The starting design is a nanobody that lies against a helical surface of its target, a DUF2379 domain-containing protein from Corallococcus.

Target sequence: MVEDLEGDWHQLRTLDTRVQQGGTMALDEPLRALLRRAGPSLAMTDSEVEAGLRTPEAAMALLHEMRQRVTEGSRRLGDALHRMYRLRDQGDLDGARQQLRDVLAVEVVPYYRELAEGQLADLD

Starting design: DVQLVESGGGSVQAGGSLRLSCAASGKTVIFDAMGWFRQAPGKEREGVAAGFADGSRTYYADSVKGRFTVSLDNAENTVYLQMNSLKPEDTALYYCAATTFHIVSLYLPSLFKYWGQGTQVTVSS

In silico complex, binder last:
């Protein structure tokens, strides 16, 4: 499961980076399969994914949104973990818990939510 | 398999500098994050500095902040650690670490799946 996400999310990043740098992207069957496979892991509905698969332009926008959810989720949680452990080491457990609650208030991606929830539970 | 190979360790007087390098070799793997951990004899491995491969965020242990700088060469799967103003308490075996997970933390070494063999840094007073 995690290894499958790692592969798909890496492909999303690689493809989006190429497109953002002016490269081209064909809306072929491998790309369609990737976007369909990755959608649920990024909290996107089947409707959102299928709308993105209607044209190459829509697929590029969908790809970029998917890449942004990975990037933003990773940065949000990484920053929160860094702050949380420093606050815990200073003895401010309420402040530490709040760092993870702030993530959970906005994060939709299941992988990042589950990690944040696990870390919040570990503070007890 | 991917192999991480550290270089640049050695002995230095307090106040001196060292630059560590770590390069990945072997099968092609795209890392999301790379960094450095260290372990002194009889102590737990601790995070020193780490960041995302795209350079967008880096994290430093409080004990090294302002003295150490991590940098990543995304195209070469290579991470560096510039260590300035070295202190005897920086003496340790320094490990390069990398992950394909889309998350990094100095406090969660289990997030890093790939580890080097380590390079010794010794700082004498």
């Amino acid at each position: 499961m995690v290894e499958d996400l790692e592969g798909d999310w890496h492909q999303l990043r690689t493809l989006d980076t190429r497109v953002q740098q002016g490269g081209t992207m064909a809306l072929d069957e491998p790309l369609r399969a990737l976007l369909r496979r990755a959608g649920p892991s990024l909290a996107m509905t089947d409707s959102e994914v299928e709308a993105g698969l209607r044209t190459p332009e829509a697929a590029m926008a969908l790809l970029h949104e998917m890449r942004q959810r990975v990037t933003e989720g990773s940065r949000r949680l990484g920053d929160a973990l860094h702050r949380m452990y420093r606050l815990r080491d200073q003895g401010d457990l309420d402040g530490a818990r709040q760092q993870l609650r702030d993530v959970l208030a906005v994060e939709v991606v299941p992988y990042y939510r589950e990690l944040a929830e696990g870390q919040l539970a570990d503070l007890d | 398999d991917v192999q991480l190979v550290e270089s640049g360790g050695g002995s230095v007087q307090a106040g001196g500098s060292l630059r560590l390098s770590c390069a990945a070799s072997g099968k092609t793997v795209i890392f999301d994050a790379m960094g450095w951990f260290r372990q002194a004899p009889g102590k737990e491995r601790e995070g020193v500095a780490a960041g995302f491969a795209d350079g967008s965020r880096t994290y430093y242990a409080d004990s090294v902040k302002g003295r150490f700088t991590v940098s990543l060469d995304n195209a070469e799967n290579t991470v560096y650690l510039q260590m300035n103003s070295l202190k005897p308490e920086d003496t340790a075996l320094y490990y390069c670490a990398a992950t394909t997970f889309h998350i990094v933390s100095l406090y969660l070494p289990s997030l890093f799946k790939y580890w080097g063999q380590g390079t010794q840094v010794t700082v004498s007073s």

Numbering runs sequentially along each chain, without an antibody scheme. The binder's CDR1 meets target His10 and Arg13, CDR2 covers the stretch from target Ser74 to His82, and CDR3 reaches from target Glu6 across to Tyr85 and Gln119. All structures and outcomes here come from prediction rather than measurement, and real binding may differ.

Each round makes substitutions in the parent, the best design so far.

Q: Is Ile103Leu predicted to be beneficial, detrimental or neutral?

A: Beneficial. In CDR3, the isoleucine rests against target Leu77, Tyr111 and Leu115, while leucine keeps Leu77 and trades the others for Ser74. Elsewhere, binder Lys113 gains a salt bridge to target Glu6. Both side chains suit this hydrophobic patch, and the contacts do not clearly explain the preference. This design becomes the parent.

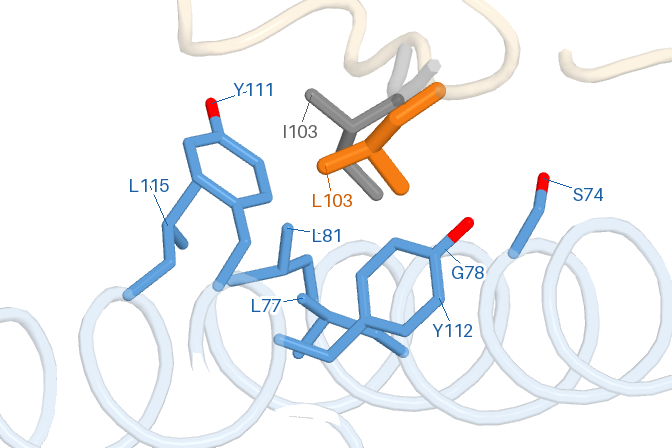
Ile103Leu near target Ser74, Leu77, Tyr111 and Leu115, with the old side chain gray, the new one orange and target residues blue. Each close-up shows one of several predicted models, with close polar atoms joined by dashes; the description keeps to bonds found in a majority of the models.

Q: Imagine the parent with Ala53Thr/Phe101Leu/His102Arg. How would its predicted affinity compare?

A: It would be lower. Binder position 53 makes no steady contact either way. Leu101 keeps target Glu6 but loses the phenylalanine's contacts with Trp9 and Tyr111. Where His102 lay against target Arg13, arginine brings a like charge close. Repulsion and lost aromatic packing are both plausible causes.

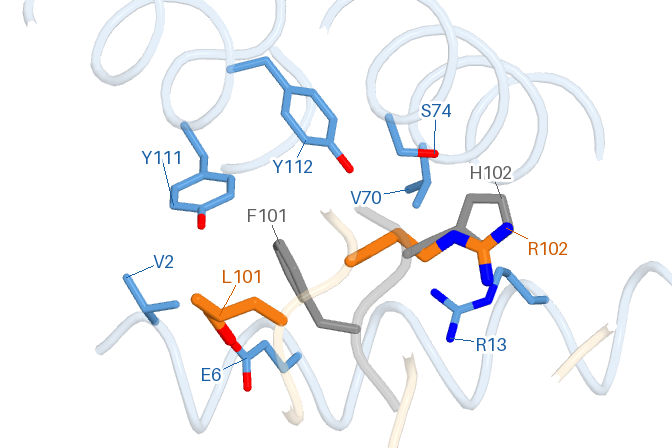
His102Arg and Phe101Leu near target Glu6, Arg13, Val70 and Tyr111.

Q: How does Tyr59Asn/Leu103Ile look for binding?

A: Very poor, with a large predicted decline. In CDR2, Tyr59 lies over target Gly78, Asp79 and His82 and hydrogen-bonds to Asp79's side chain and backbone. The shorter asparagine holds none of this. Ile103 exchanges target Ser74 for Leu115. The missing tyrosine probably matters, though it is not tested alone.

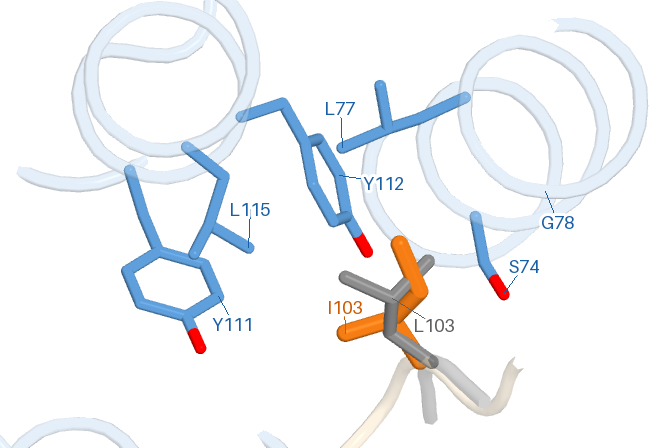
Leu103Ile near target Ser74, Leu77 and Leu115.

Q: Does Thr100Arg/Phe101Leu/Tyr107Gln improve or worsen modelled binding?

A: It worsens it. Binder Thr100 hydrogen-bonds to target Glu6, whereas arginine merely leans on it, forming no salt bridge despite the opposite charge. Binder Lys113 also loses its bridge to that glutamate. Leu101 gives up target Trp9, and Gln107 still meets target Tyr85. Weaker polar pairing at Glu6 may contribute.

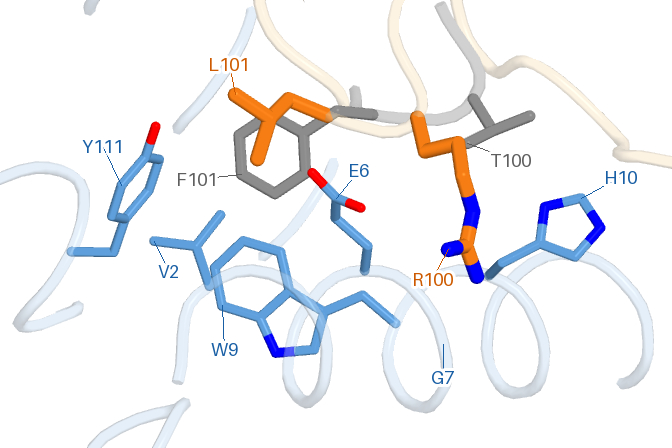
Phe101Leu and Thr100Arg near target Glu6, Trp9 and Tyr111.

Q: Is Phe101Tyr/Leu103Ile/Leu111Tyr likely to make the binder stickier?

A: No, it is predicted to be much less sticky. Binder position 101 leaves target Glu6, Trp9 and Tyr111 and only grazes Val2. Ile103 loses target Leu77, and the binder's new Tyr111 is as peripheral as the leucine it replaces. With Thr100's hydrogen bond gone too, CDR3 seems to loosen broadly.

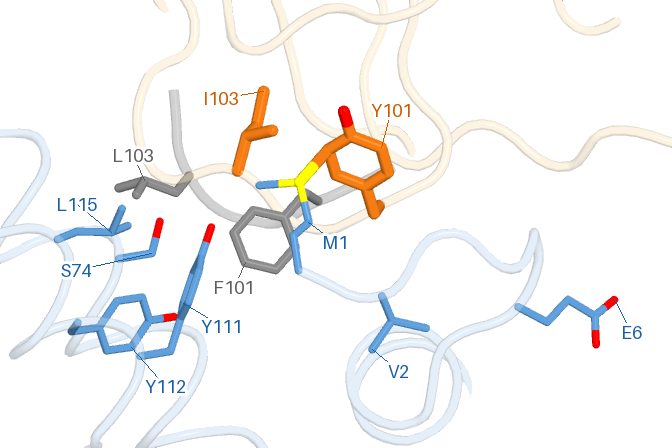
Phe101Tyr and Leu103Ile near target Val2, Glu6, Ser74 and Tyr111.

Q: Which predicted label fits Phe101Leu/Leu106Phe/Lys113Arg: beneficial, detrimental or neutral?

A: Strongly detrimental. Leu101 again loses target Trp9. Binder position 106 only brushes target His82 with either side chain, and Arg113 preserves the salt bridge to target Glu6. These modest differences do not explain so large a drop.

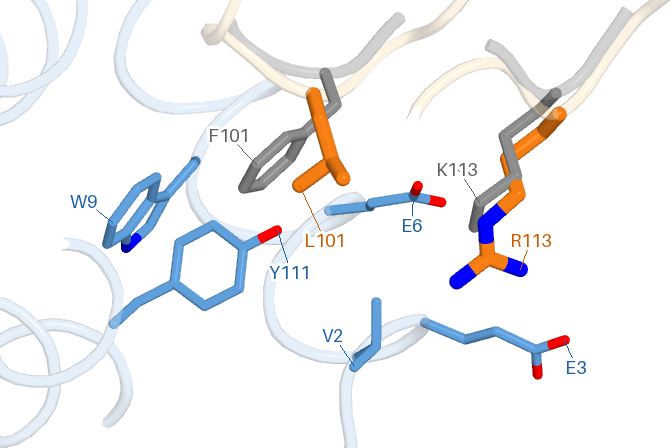
Phe101Leu and Lys113Arg near target Glu6, Trp9 and Tyr111.

Q: Suppose the binder differs from the parent only by Leu108Pro/Lys113Asn. What happens to its expected affinity?

A: It falls sharply. Position 108 moves from target Gln119 to Tyr85, and neutral Asn113 loses the bridge to target Glu6. The whole pose shifts, taking binder Phe101 off target Trp9 and Tyr111, and binder His102 off target Arg13. Proline restricts the backbone and may reshape CDR3.

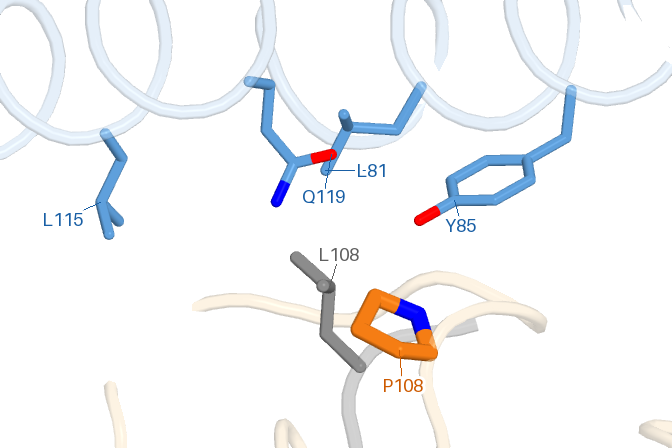
Leu108Pro near target Tyr85 and Gln119.

Q: What is the outlook for binding with Phe52Asn/Leu108Val?

A: Poor: predicted binding deteriorates. In CDR2, Phe52's faint contact with target Ser74 disappears. The shorter Val108 only skims target Leu81 and Gln119, suggesting that leucine's reach is useful. Binder His102 also loses target Val70 and its backbone hydrogen bond to Ser74, though it gains another hydrogen bond to that serine.

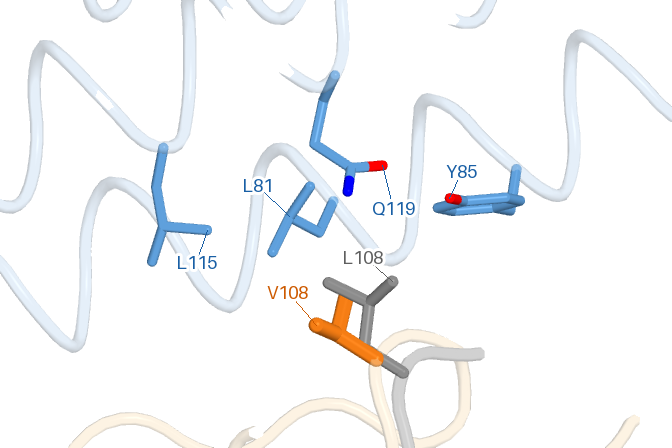
Leu108Val near target Leu81 and Gln119.

Q: Is Phe52Leu/Phe101Lys/His102Tyr expected to improve or worsen binding?

A: It improves it. Tyr102 keeps histidine's contacts with target Arg13, Val70 and Thr71, adds packing against Ser74, and makes backbone hydrogen bonds to Tyr112 as well as Ser74. Lys101 loses target Trp9 but stays against Glu6 and Tyr111, placing a positive charge by the acid. Leu52 remains marginal. The larger ring and complementary charge may both help, and all three substitutions enter the parent.

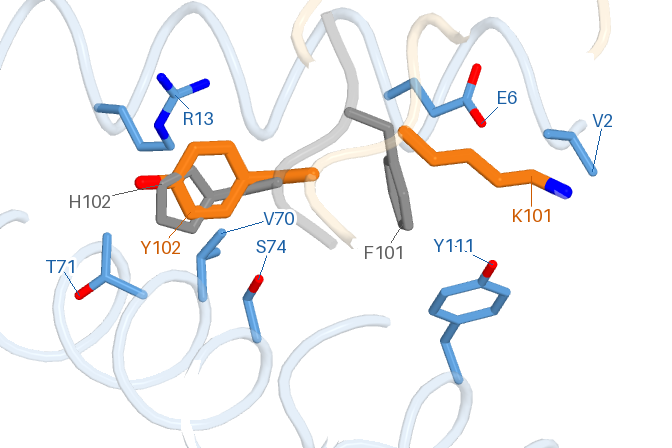
His102Tyr and Phe101Lys near target Glu6, Arg13, Val70, Thr71, Ser74 and Tyr111.

Q: Should we expect a stickier binder from Lys101Trp/Leu108Glu?

A: No, a far less sticky one is predicted. Trp101 adds target Leu5 and Trp9 but removes the positive charge near Glu6. Glu108 swaps packing against target Leu81 and Gln119 for hydrogen bonds to Tyr85 and Gln119. The new contacts may not repay the cost of taking a carboxylate out of water.

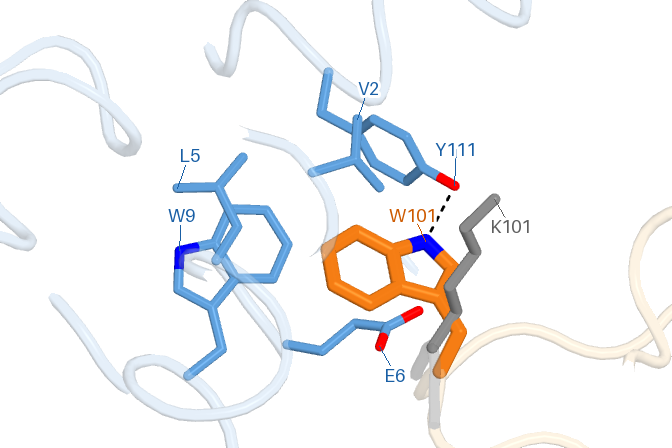
Lys101Trp near target Leu5, Glu6, Trp9 and Tyr111.

Q: In the prediction, is Leu52Gln/Arg57Trp/Ser105Met beneficial, detrimental or neutral?

A: Detrimental, by a wide margin. Binder Arg57 sits near the like-charged target Arg75 but forms a salt bridge with Asp79. Tryptophan lies against Ser74 and Arg75 and forfeits that bridge, a plausible cost. Gln52 stays marginal, while Met105 presses against target Gly78 and Leu81, where serine only brushed Leu81.

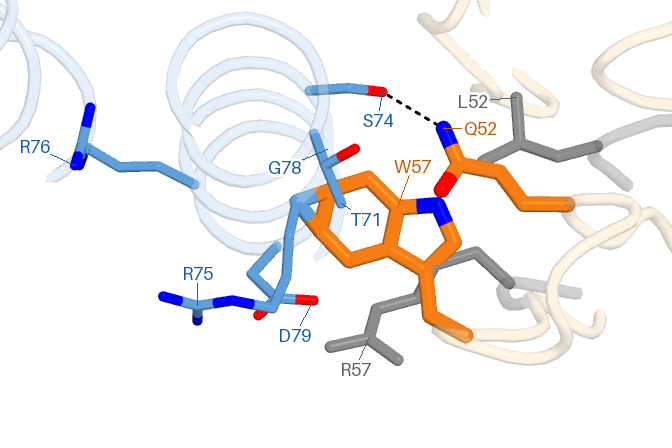
Arg57Trp and Leu52Gln near target Ser74, Arg75 and Asp79.

Q: Picture the parent carrying Leu103Val/Ser105His. How does its computed affinity compare?

A: It is much lower. The smaller Val103 leaves target Leu77 for Tyr111. His105 lies against target Leu81, His82 and Tyr85 and hydrogen-bonds to the helix backbone, but binder Tyr107 loses target His82. An underfilled hydrophobic patch or crowding at 105 could be responsible.

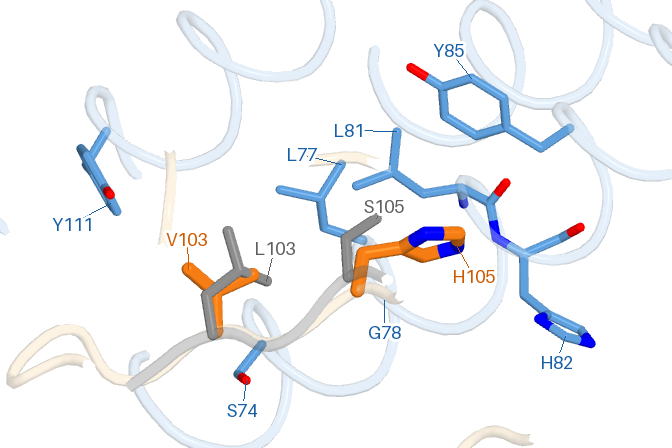
Leu103Val and Ser105His near target Leu77, Leu81, His82, Tyr85 and Tyr111.

Q: How do the prospects for binding look with Asp54Val/Ser105Leu?

A: Very poor; predicted binding deteriorates greatly. In the parent, binder Asp54 lightly touches target Arg13, and Ser105 grazes target Leu81. The variant cannot be placed reliably, so its contacts offer no explanation. Methionine, histidine and leucine at 105 have each accompanied a large decline, hinting at limited room, though none is tested alone.

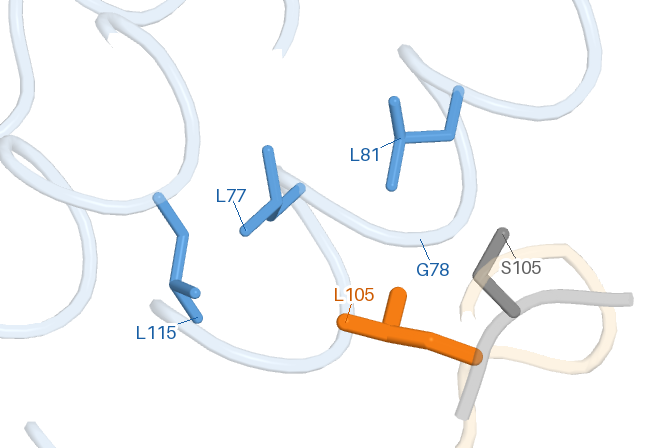
Ser105Leu near target Leu77, Gly78 and Leu81.

Q: Does Tyr102Val help or harm predicted binding?

A: It harms it. Valine still meets target Arg13, Val70 and Ser74 and adds packing against Trp9 and Tyr112, but loses Thr71 and the backbone hydrogen bond to Tyr112. This lone substitution shows that the prediction prefers tyrosine here, perhaps because its ring spans the site better.

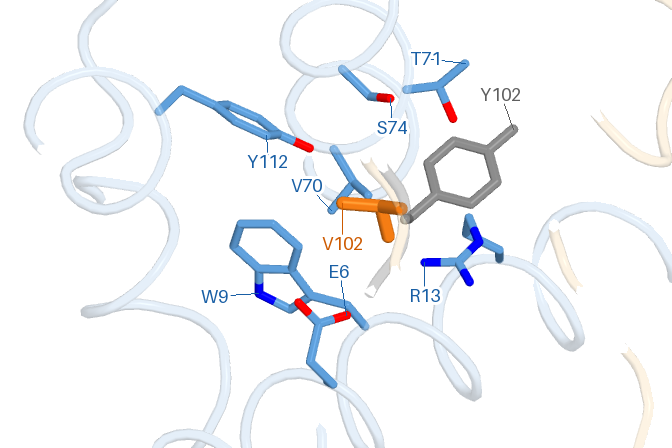
Tyr102Val near target Trp9, Arg13, Val70, Thr71 and Tyr112.

Q: Is Leu103Ile/Leu106Ile likely to make the binder cling more tightly?

A: Yes, it is predicted to be stickier. Where Leu103 rests on target Leu77, Ile103 also engages Ser74, Tyr111, Tyr112 and Leu115. Ile106 settles against target His82, and binder Leu111 against target Leu115. Since leucine was preferred at 103 in the first round, the choice seems to depend on neighbors such as binder Tyr102 or Ile106. Both substitutions are kept.

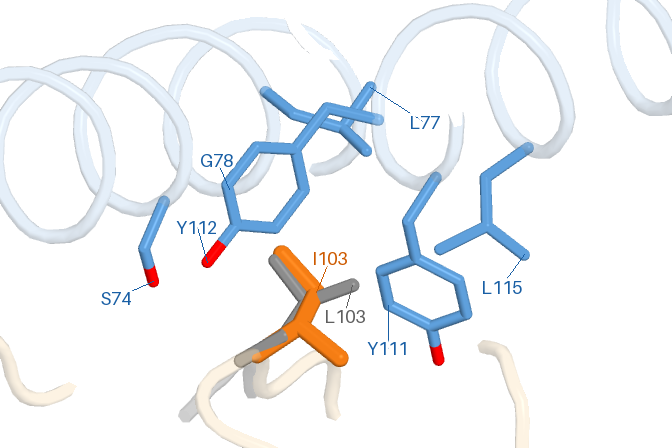
Leu103Ile near target Ser74, Leu77, Tyr111, Tyr112 and Leu115.

That round gives the best design overall, with a confidently modelled interface and far better predicted binding than the start. It carries Phe52Leu/Phe101Lys/His102Tyr/Leu106Ile, with position 103 back to isoleucine.

Final design: DVQLVESGGGSVQAGGSLRLSCAASGKTVIFDAMGWFRQAPGKEREGVAAGLADGSRTYYADSVKGRFTVSLDNAENTVYLQMNSLKPEDTALYYCAATTKYIVSIYLPSLFKYWGQGTQVTVSS

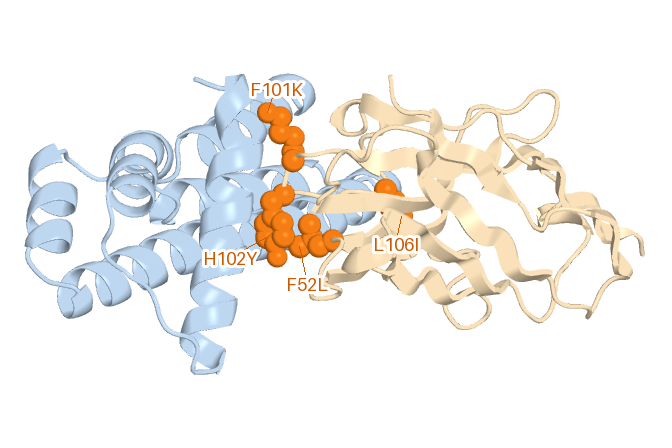
The final complex, with the target pale blue, the binder pale orange and side chains that differ from the start as orange spheres.

So what does this target want? The predictions favor a hydrophobic CDR3 center: tyrosine at 102 against target Arg13, Val70, Thr71 and Ser74, and isoleucine or leucine at 103, depending on its neighbors, against target Leu77. Beside these, the best design lays Ile106, Tyr107 and Leu108 across target Leu81, His82, Tyr85 and Gln119.

Around that center, the predictions favor matched polar partners. Binder Lys101 pairs with target Glu6, binder Asp32 and Asp54 with target Arg13, and binder Asp62 with target Arg86, while binder Arg57 and Tyr59 both hold target Asp79.

They disfavor valine at 102 and, on the weaker evidence of combined substitutions, arginine at 102, bulk at 105, valine at 103, replacing Leu108, and giving up the bonds to target Asp79. Extra contacts alone do not ensure better predicted binding.